# Mutating a minibinder against a Hyphomonas DUF3168 protein

The target is a DUF3168 domain-containing protein from Hyphomonas.

Target sequence: MAGEFVDLAEALEKGLGVWLAEHAAVQASFGTNSVRVMAGEDDRTVFPRIQTGEDNFFPASTQGRPARMGTSRIHIWTRESGFTLCKRIGSAVLGALTVTDADGVNNGLAITGYRVTSGFNVLERYMRDPAENVRHGVLDFEMRFEPAA

Starting binder: NEELKRQLEEELGIEITELEVEYFEEDGRKMVNFEIYIEIEGSEEELRVHQLDGGEEIDVELLASYFKRLLQ

Modelled complex:
């Protein structure tokens, strides 16, 4: 009897990090800056950056078919006088994570061992950080995971 | 939409300086996005909720729950 979803958190972190770092629109949104996608809070001095790793998972199984719903909270940190860069990166991340193919499967987001379906509510929050000229964006993505066939 | 703004203010317990509602269509489905501006400790914040189903009447309590989650 295989353990269901035992590696989902690690698989999501790896797959999400790779997808965002390699996504053409995300790269373009960084302008002349190198793309930075970091799990956790390892390097808080790097700007601009995308920070991942804040994930939560909930049971969603029906009819004996295992599934999980999950949320991934993604942070965007920039240093600027306005919000233009922060919102530009946020828009690119939103686009990268909400694009689906004709079957409703997230286009290109590969999470090893799982099938990710679309239909998510995406939540955005943009605010000033107490540190001067630091801007903070928060994006919450809801995803549904089923074991790969 | 002044009534929706008022209802959201009541549910959230905060003043909303501006509310924007945008309907659009994607893959034949009617969709809606919500955007609010609020002030927390003298700093303006922008919150957005992207809702896929724009063909139904707005569930204010559900919408408020999404904004509350962002504020956590």
């Amino acid at each position: 009897m295989a353990g269901e979803f035992v590696d989902l958190a690690e698989a999501l972190e790896k797959g999400l990090g790779v997808w965002l770092a390699e996504h053409a629109a995300v790269q373009a949104s960084f302008g002349t800056n190198s793309v930075r996608v970091m799990a956790g809070e390892d390097d808080r001095t790097v700007f601009p950056r995308i920070q991942t790793g804040e994930d939560n998972f909930f049971p969603a199984s029906t009819q004996g078919r295992p599934a999980r719903m999950g949320t991934s909270r993604i942070h965007i940190w920039t240093r600027e006088s306005g919000f233009t860069l922060c919102k530009r990166i946020g828009s690119a991340v939103l686009g990268a994570l909400t694009v689906t193919d004709a079957d409703g499967v997230n286009n290109g987001l590969a999470i090893t061992g799982y099938r990710v379906t679309s239909g998510f509510n995406v939540l955005e929050r943009y605010m000033r950080d107490p540190a001067e000229n630091v801007r903070h964006g928060v994006l919450d993505f809801e995803m549904r995971f089923e074991p790969a066939a | 939409n002044e009534e929706l703004k008022r209802q959201l203010e009541e549910e959230l317990g905060i003043e909303i300086t501006e509310l924007e509602v945008e309907y659009f269509e994607e893959d034949g489905r009617k969709m809606v996005n919500f955007e609010i501006y609020i002030e927390i400790e003298g700093s303006e914040e922008e919150l957005r909720v992207h809702q896929l189903d724009g063909g139904e009447e707005i569930d204010v309590e559900l919408l408020a729950s999404y904004f509350k989650r962002l504020l956590q």

However believable, the structures and binding effects described here are computed, not measured.

## E to L at position 46, V to E at 49, L to N at 52

On the binder's third strand, E46 forms a salt bridge with target K87 and a backbone hydrogen bond with Y126. Binder V49 rests on target L123, while binder L52 grazes target N121.

Predicted binding is far weaker than for the starting design, and no reliable pose emerges. Losing a charge pair and placing a carboxylate against leucine could both contribute.

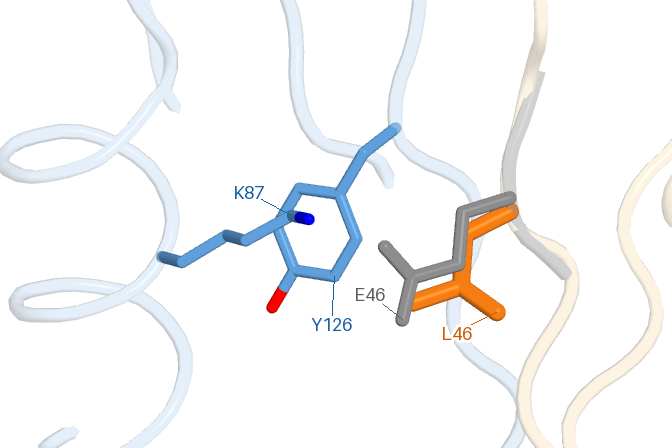
E to L at position 46, overlaid on the earlier pose near target K87 and Y126, with the old side chain gray, the new orange and target residues blue. In every panel, a dashed line is a polar contact in that particular model; the text counts only contacts that most of the models share.

## L to Y at position 70

L70, in the binder's second helix, sits against target L123 and E124, and its backbone hydrogen-bonds to R125.

The mutation is predicted to impair binding severely. The binder's placement becomes uncertain, perhaps because this spot suits leucine's shape better than a large, rigid ring.

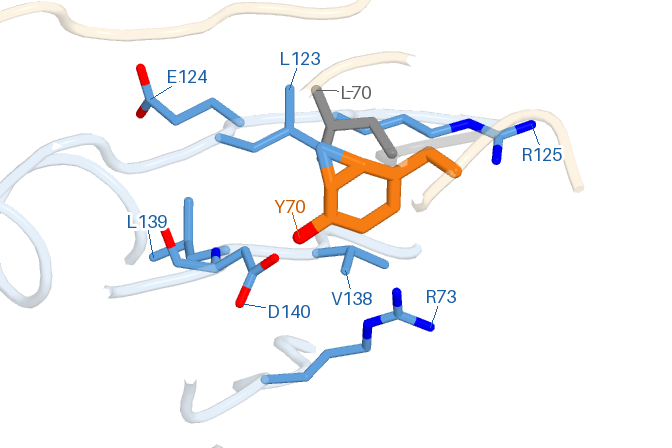
L to Y at position 70, near target L123, E124 and R125.

## S to D at position 43, E to L at 45, V to L at 49

Binder S43 brushes target R128, binder E45 pairs with target R125 and touches M127, and binder V49 meets target L123.

The result is a large predicted loss, without a dependable pose. Leucine cannot replace E45's salt bridge and may crowd position 49, but the effects cannot be separated.

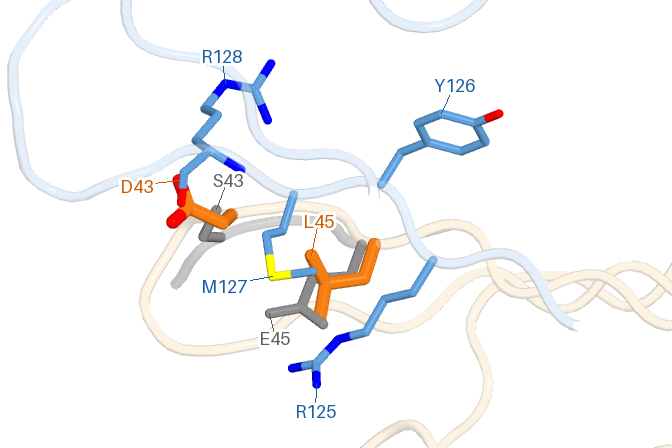
E to L at position 45 and S to D at 43, overlaid on the earlier pose near target R125, M127 and R128.

## L to Y at position 47, R to V at 48

Binder L47 lies against target R125. Binder R48 holds target E124 through a salt bridge and backbone pairing, despite sitting near the target's positively charged K87.

This mutant is predicted to diminish binding sharply, and its contacts are unresolved. Any relief from repulsion may be outweighed by the missing salt bridge or tyrosine's bulk.

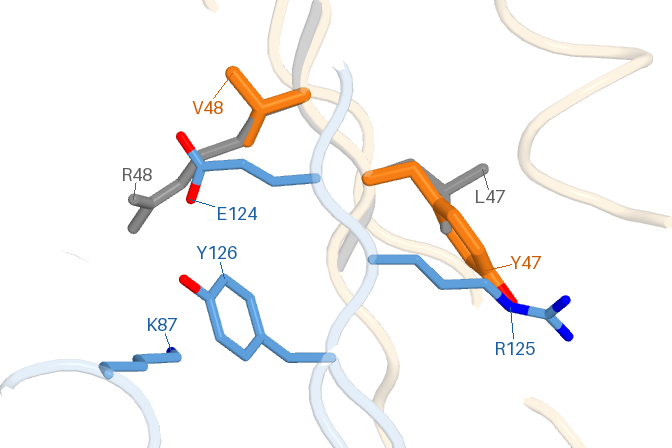
R to V at position 48 and L to Y at 47, overlaid on the earlier pose near target K87, E124 and R125.

## R to L at position 48, Y to R at 66, R to N at 69

Binder R48 and R69 form salt bridges with target E124 and E142, respectively. Binder Y66 covers target N121 and L123, hydrogen-bonding to the former.

Predicted binding is much weaker, with no trustworthy arrangement of the chains. Removing charge pairs from both strand and helix is a plausible cause.

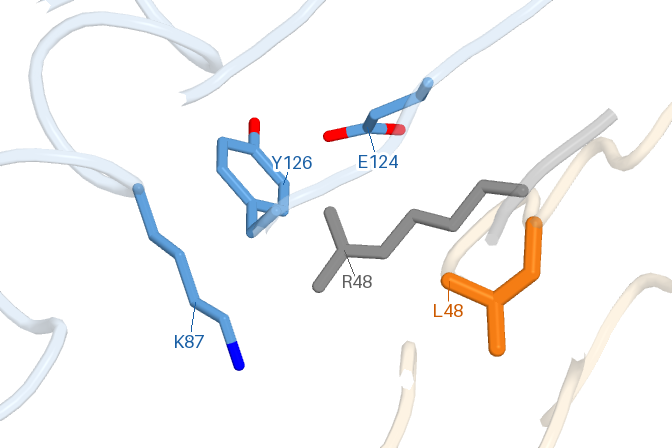
R to L at position 48, near target K87, E124 and Y126.

## E to N at position 45, R to S at 69

Binder E45 pairs with target R125, and binder R69 with target E142.

A large predicted loss follows, and the binder cannot be placed reliably. Short, neutral side chains can make hydrogen bonds, but here they may not compensate for two salt bridges.

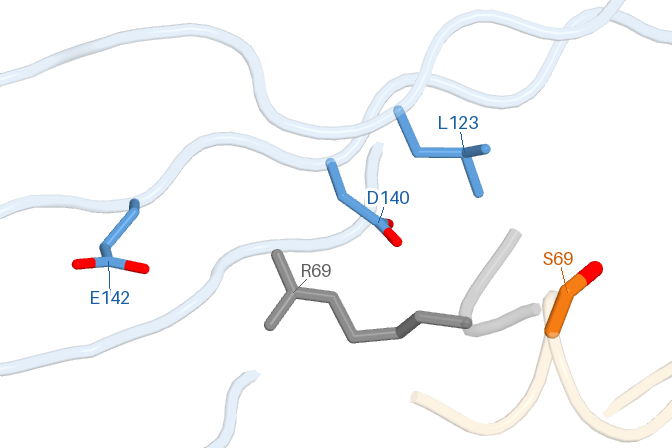
R to S at position 69, near target L123, D140 and E142.

## E to R at position 45, L to F at 70

Both binder residues engage target R125, E45 through its charge and L70 through its backbone. L70 also contacts target L123 and E124.

The pair is predicted to impair binding greatly, leaving the pose undetermined. Arginine may repel target R125, and phenylalanine may fit as poorly as tyrosine. The starting design remains the current lead.

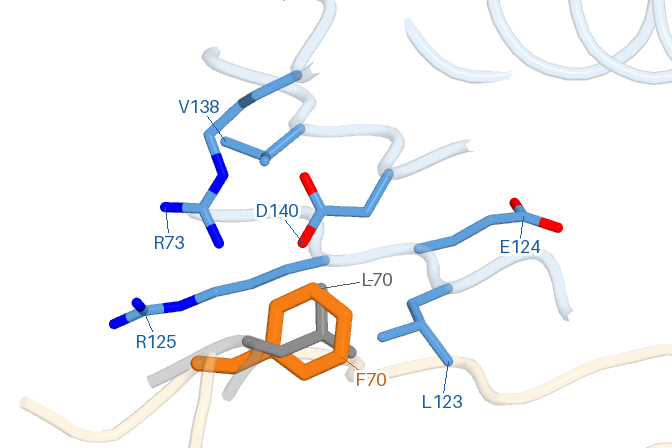
L to F at position 70, overlaid on the earlier pose near target L123, E124 and R125.

## E to M at position 26, D to N at 27

E26, on the binder's first strand, and D27, in the following loop, make no consistent target contact.

Predicted binding is far stronger, and this mutant becomes the current lead. M26 just reaches target T98, and N27 grazes target T100. Such light contacts hardly explain the gain, though shedding two negative charges near target D101 might help.

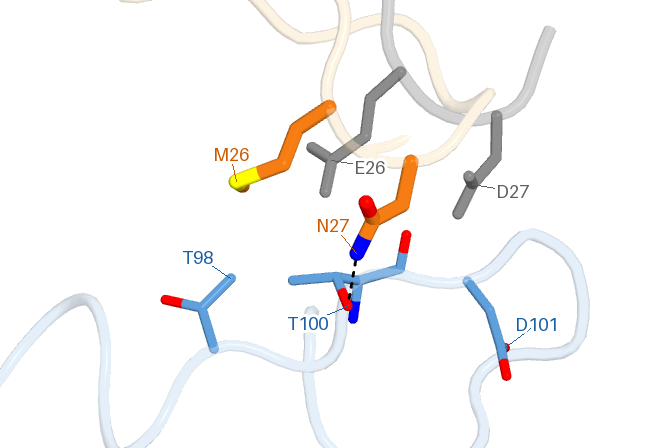
E to M at position 26 and D to N at 27, near target T98, T100 and D101.

## E to N at position 45, Y to H at 66

Binder E45 bridges to target R125 and touches M127. Binder Y66 hydrogen-bonds to target N121 and lies over it and L123.

Predicted binding is essentially unchanged, so neither mutation is kept. N45 hydrogen-bonds to target R125, while H66 retains tyrosine's packing without its hydrogen bond. Together, these substitutes appear adequate.

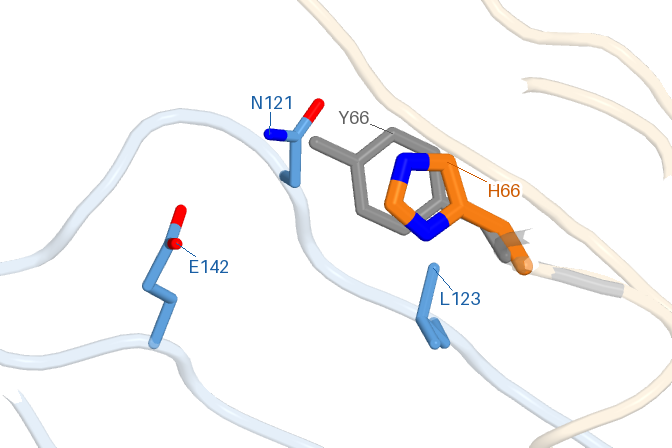
Y to H at position 66, near target N121, L123 and E142.

## Y to H at position 66

Here binder Y66, which contacts target N121 and L123, changes while binder E45 stays.

The predicted loss is large, and no credible pose is found. Comparison with the previous mutant suggests that tolerance of H66 depends on N45, although the contacts do not reveal why.

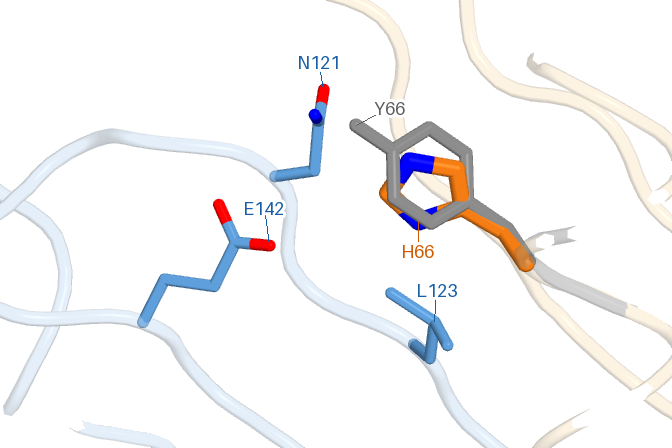
Y to H at position 66, overlaid on the earlier pose near target N121 and L123.

## I to V at position 40, H to N at 50

I40, on the binder's second strand, skims target R125. Binder H50 pairs with the backbone of target V122, hydrogen-bonds to E124 and presses against both.

Predicted binding is weaker. V40 has no persistent contact, and N50 keeps the hydrogen bonds and adds another to target V122, but stops packing against E124. Smaller side chains may sacrifice more in fit than an extra hydrogen bond repays.

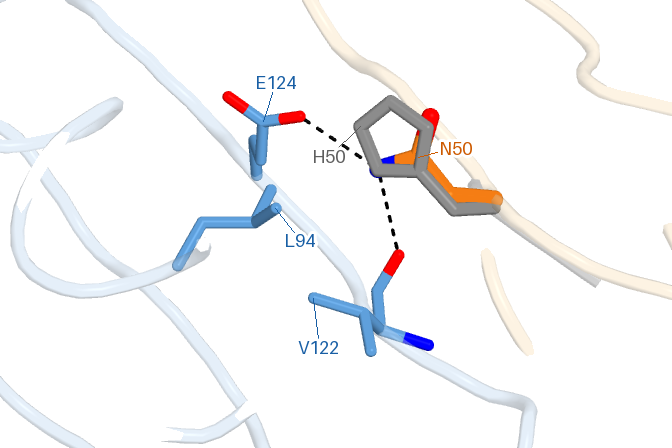
H to N at position 50, near target L94, V122 and E124.

## E to K at position 56, R to S at 69

Binder loop residue E56 has no regular target partner. Binder R69 pairs with target E142, and its backbone hydrogen-bonds to R73.

These mutations are predicted to diminish binding greatly. S69 keeps only the backbone bond, K56 stays unengaged, and binder N27 gains contact with target A102. The missing salt bridge is a likely factor, though the charge reversal at 56 could also matter.

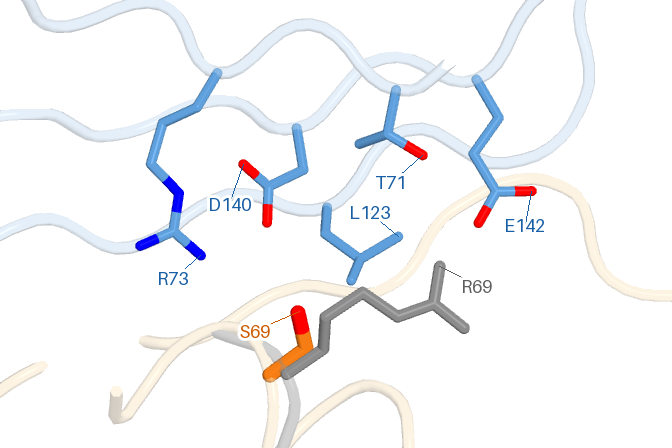
R to S at position 69, near target R73, L123 and E142.

## E to D at position 45, L to N at 70

Binder E45 reaches target R125 and M127, while binder L70 nestles against target L123 and E124.

Predicted binding is much weaker, and the new contacts are uncertain. Aspartate preserves charge but shortens reach, and asparagine probably cannot replace leucine's hydrophobic packing.

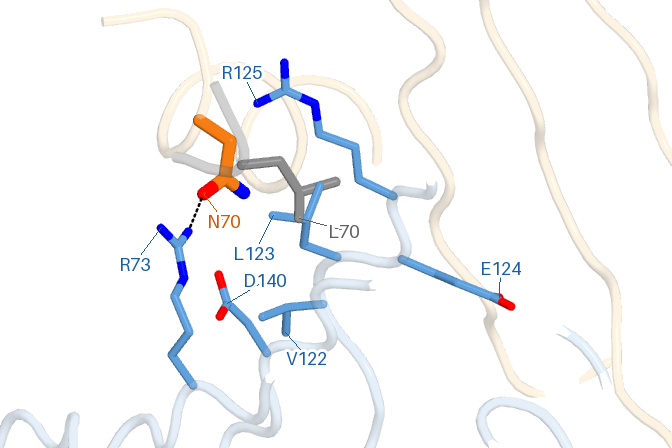
L to N at position 70, near target L123, E124 and R125.

## F to Y at position 24

F24, on the binder's first strand, has no sustained contact with the target.

Adding the hydroxyl is predicted to improve binding, and Y24 joins the current lead. It makes no lasting contact either, so the effect may be indirect. Binder R29 gains a hydrogen bond to the backbone of target A102, while binder H50 loses its packing against target E124.

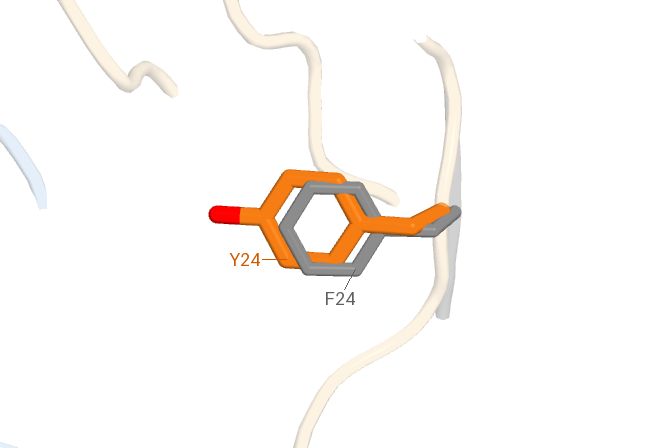
F to Y at position 24, with no target residue close enough to draw.

## N to M at position 33, E to N at 45, Y to H at 66

N33, on the binder's second strand, lacks a stable target contact. Binder E45 engages target R125 and M127, and binder Y66 engages target N121 and L123.

The combination is predicted to boost binding, and all three mutations enter the current lead. N45 hydrogen-bonds to target R125, H66 rests on target L123, and M33 finds no target partner. Binder N27 now packs against target V99 and T100, binder H50 regains its packing with target E124, and binder R29 loses its new hydrogen bond.

Since the other two mutations were neutral together earlier, M33 may help by adjusting the binder's fold, but that earlier mutant also lacked Y24.

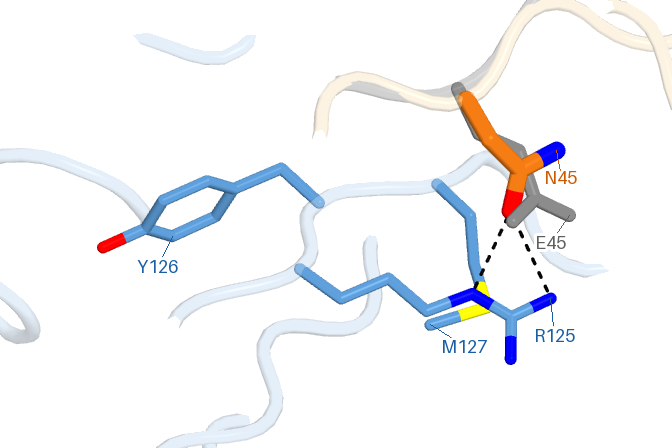
E to N at position 45, near target R125, Y126 and M127.

## R to E at position 29

R29, on the binder's second strand, leans on target F120.

Predicted binding holds about level, and R29 stays. E29 touches the same ring, suggesting that the side chain's carbon stem matters more here than its charge.

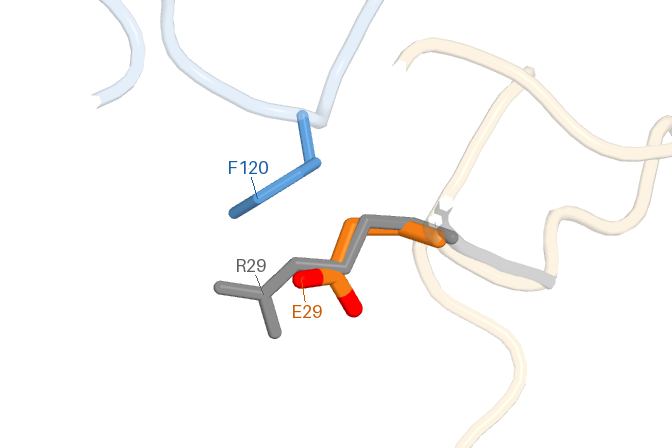
R to E at position 29, beside target F120.

## R to I at position 48, L to F at 52, H to Y at 66

Binder R48 forms its salt bridge with target E124, while binder L52 and H66 contact target F120 and L123, respectively.

The outcome is a predicted loss. F52 spreads across target G119, F120 and N121, and Y66 restores the hydrogen bond to N121. However, I48 keeps only packing and backbone pairing with E124, and binder N27 loses packing with target V99 and hydrogen bonds to T100. These losses probably outweigh the added aromatic contact.

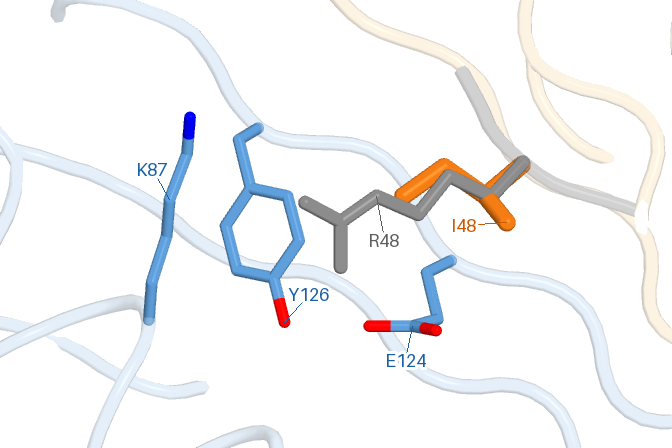
R to I at position 48, near target K87, E124 and Y126.

## The final design and what the target wants

The best design carries Y24, M26, N27, M33, N45 and H66, and its predicted binding is far stronger than the starting binder's.

Final binder: NEELKRQLEEELGIEITELEVEYYEMNGRKMVMFEIYIEIEGSENELRVHQLDGGEEIDVELLASHFKRLLQ

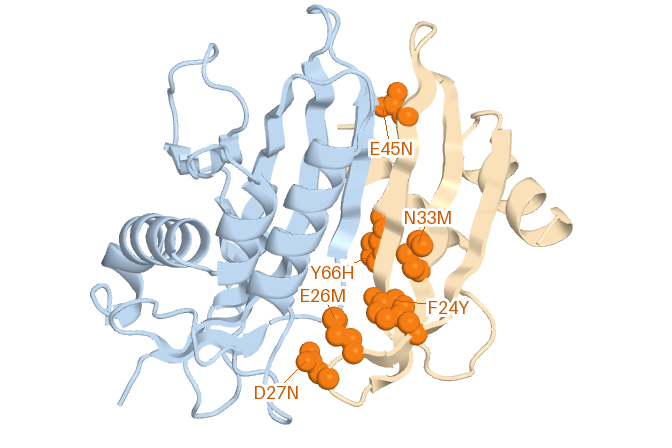
The final complex, with the target pale blue, the binder pale orange and mutated side chains as orange spheres.

The predictions favor a binder strand whose positions 46, 48 and 50 pair with the backbone of target Y126, E124 and V122. Their preferred side chains appear to be an acid at 46 for target K87, arginine at 48 for target E124, and histidine at 50 for both packing and hydrogen bonding. Modest aliphatic residues at binder 47, 49, 52 and 70 cover target R125, L123 and F120. Arginine also seems preferred at 69, although in the final model it rests on target L123 without its earlier salt bridge.

At the edge, the predictions favor neutral M26 and N27 against target T98 to T100, with Y24 apparently helping indirectly, while position 29 accepts either charge. They argue against tyrosine at 70 and against H66 without N45. With less certainty, because the mutations came in groups, they also discourage phenylalanine or asparagine at 70, a smaller residue at 50, and removing the charges at 46, 48 or 69.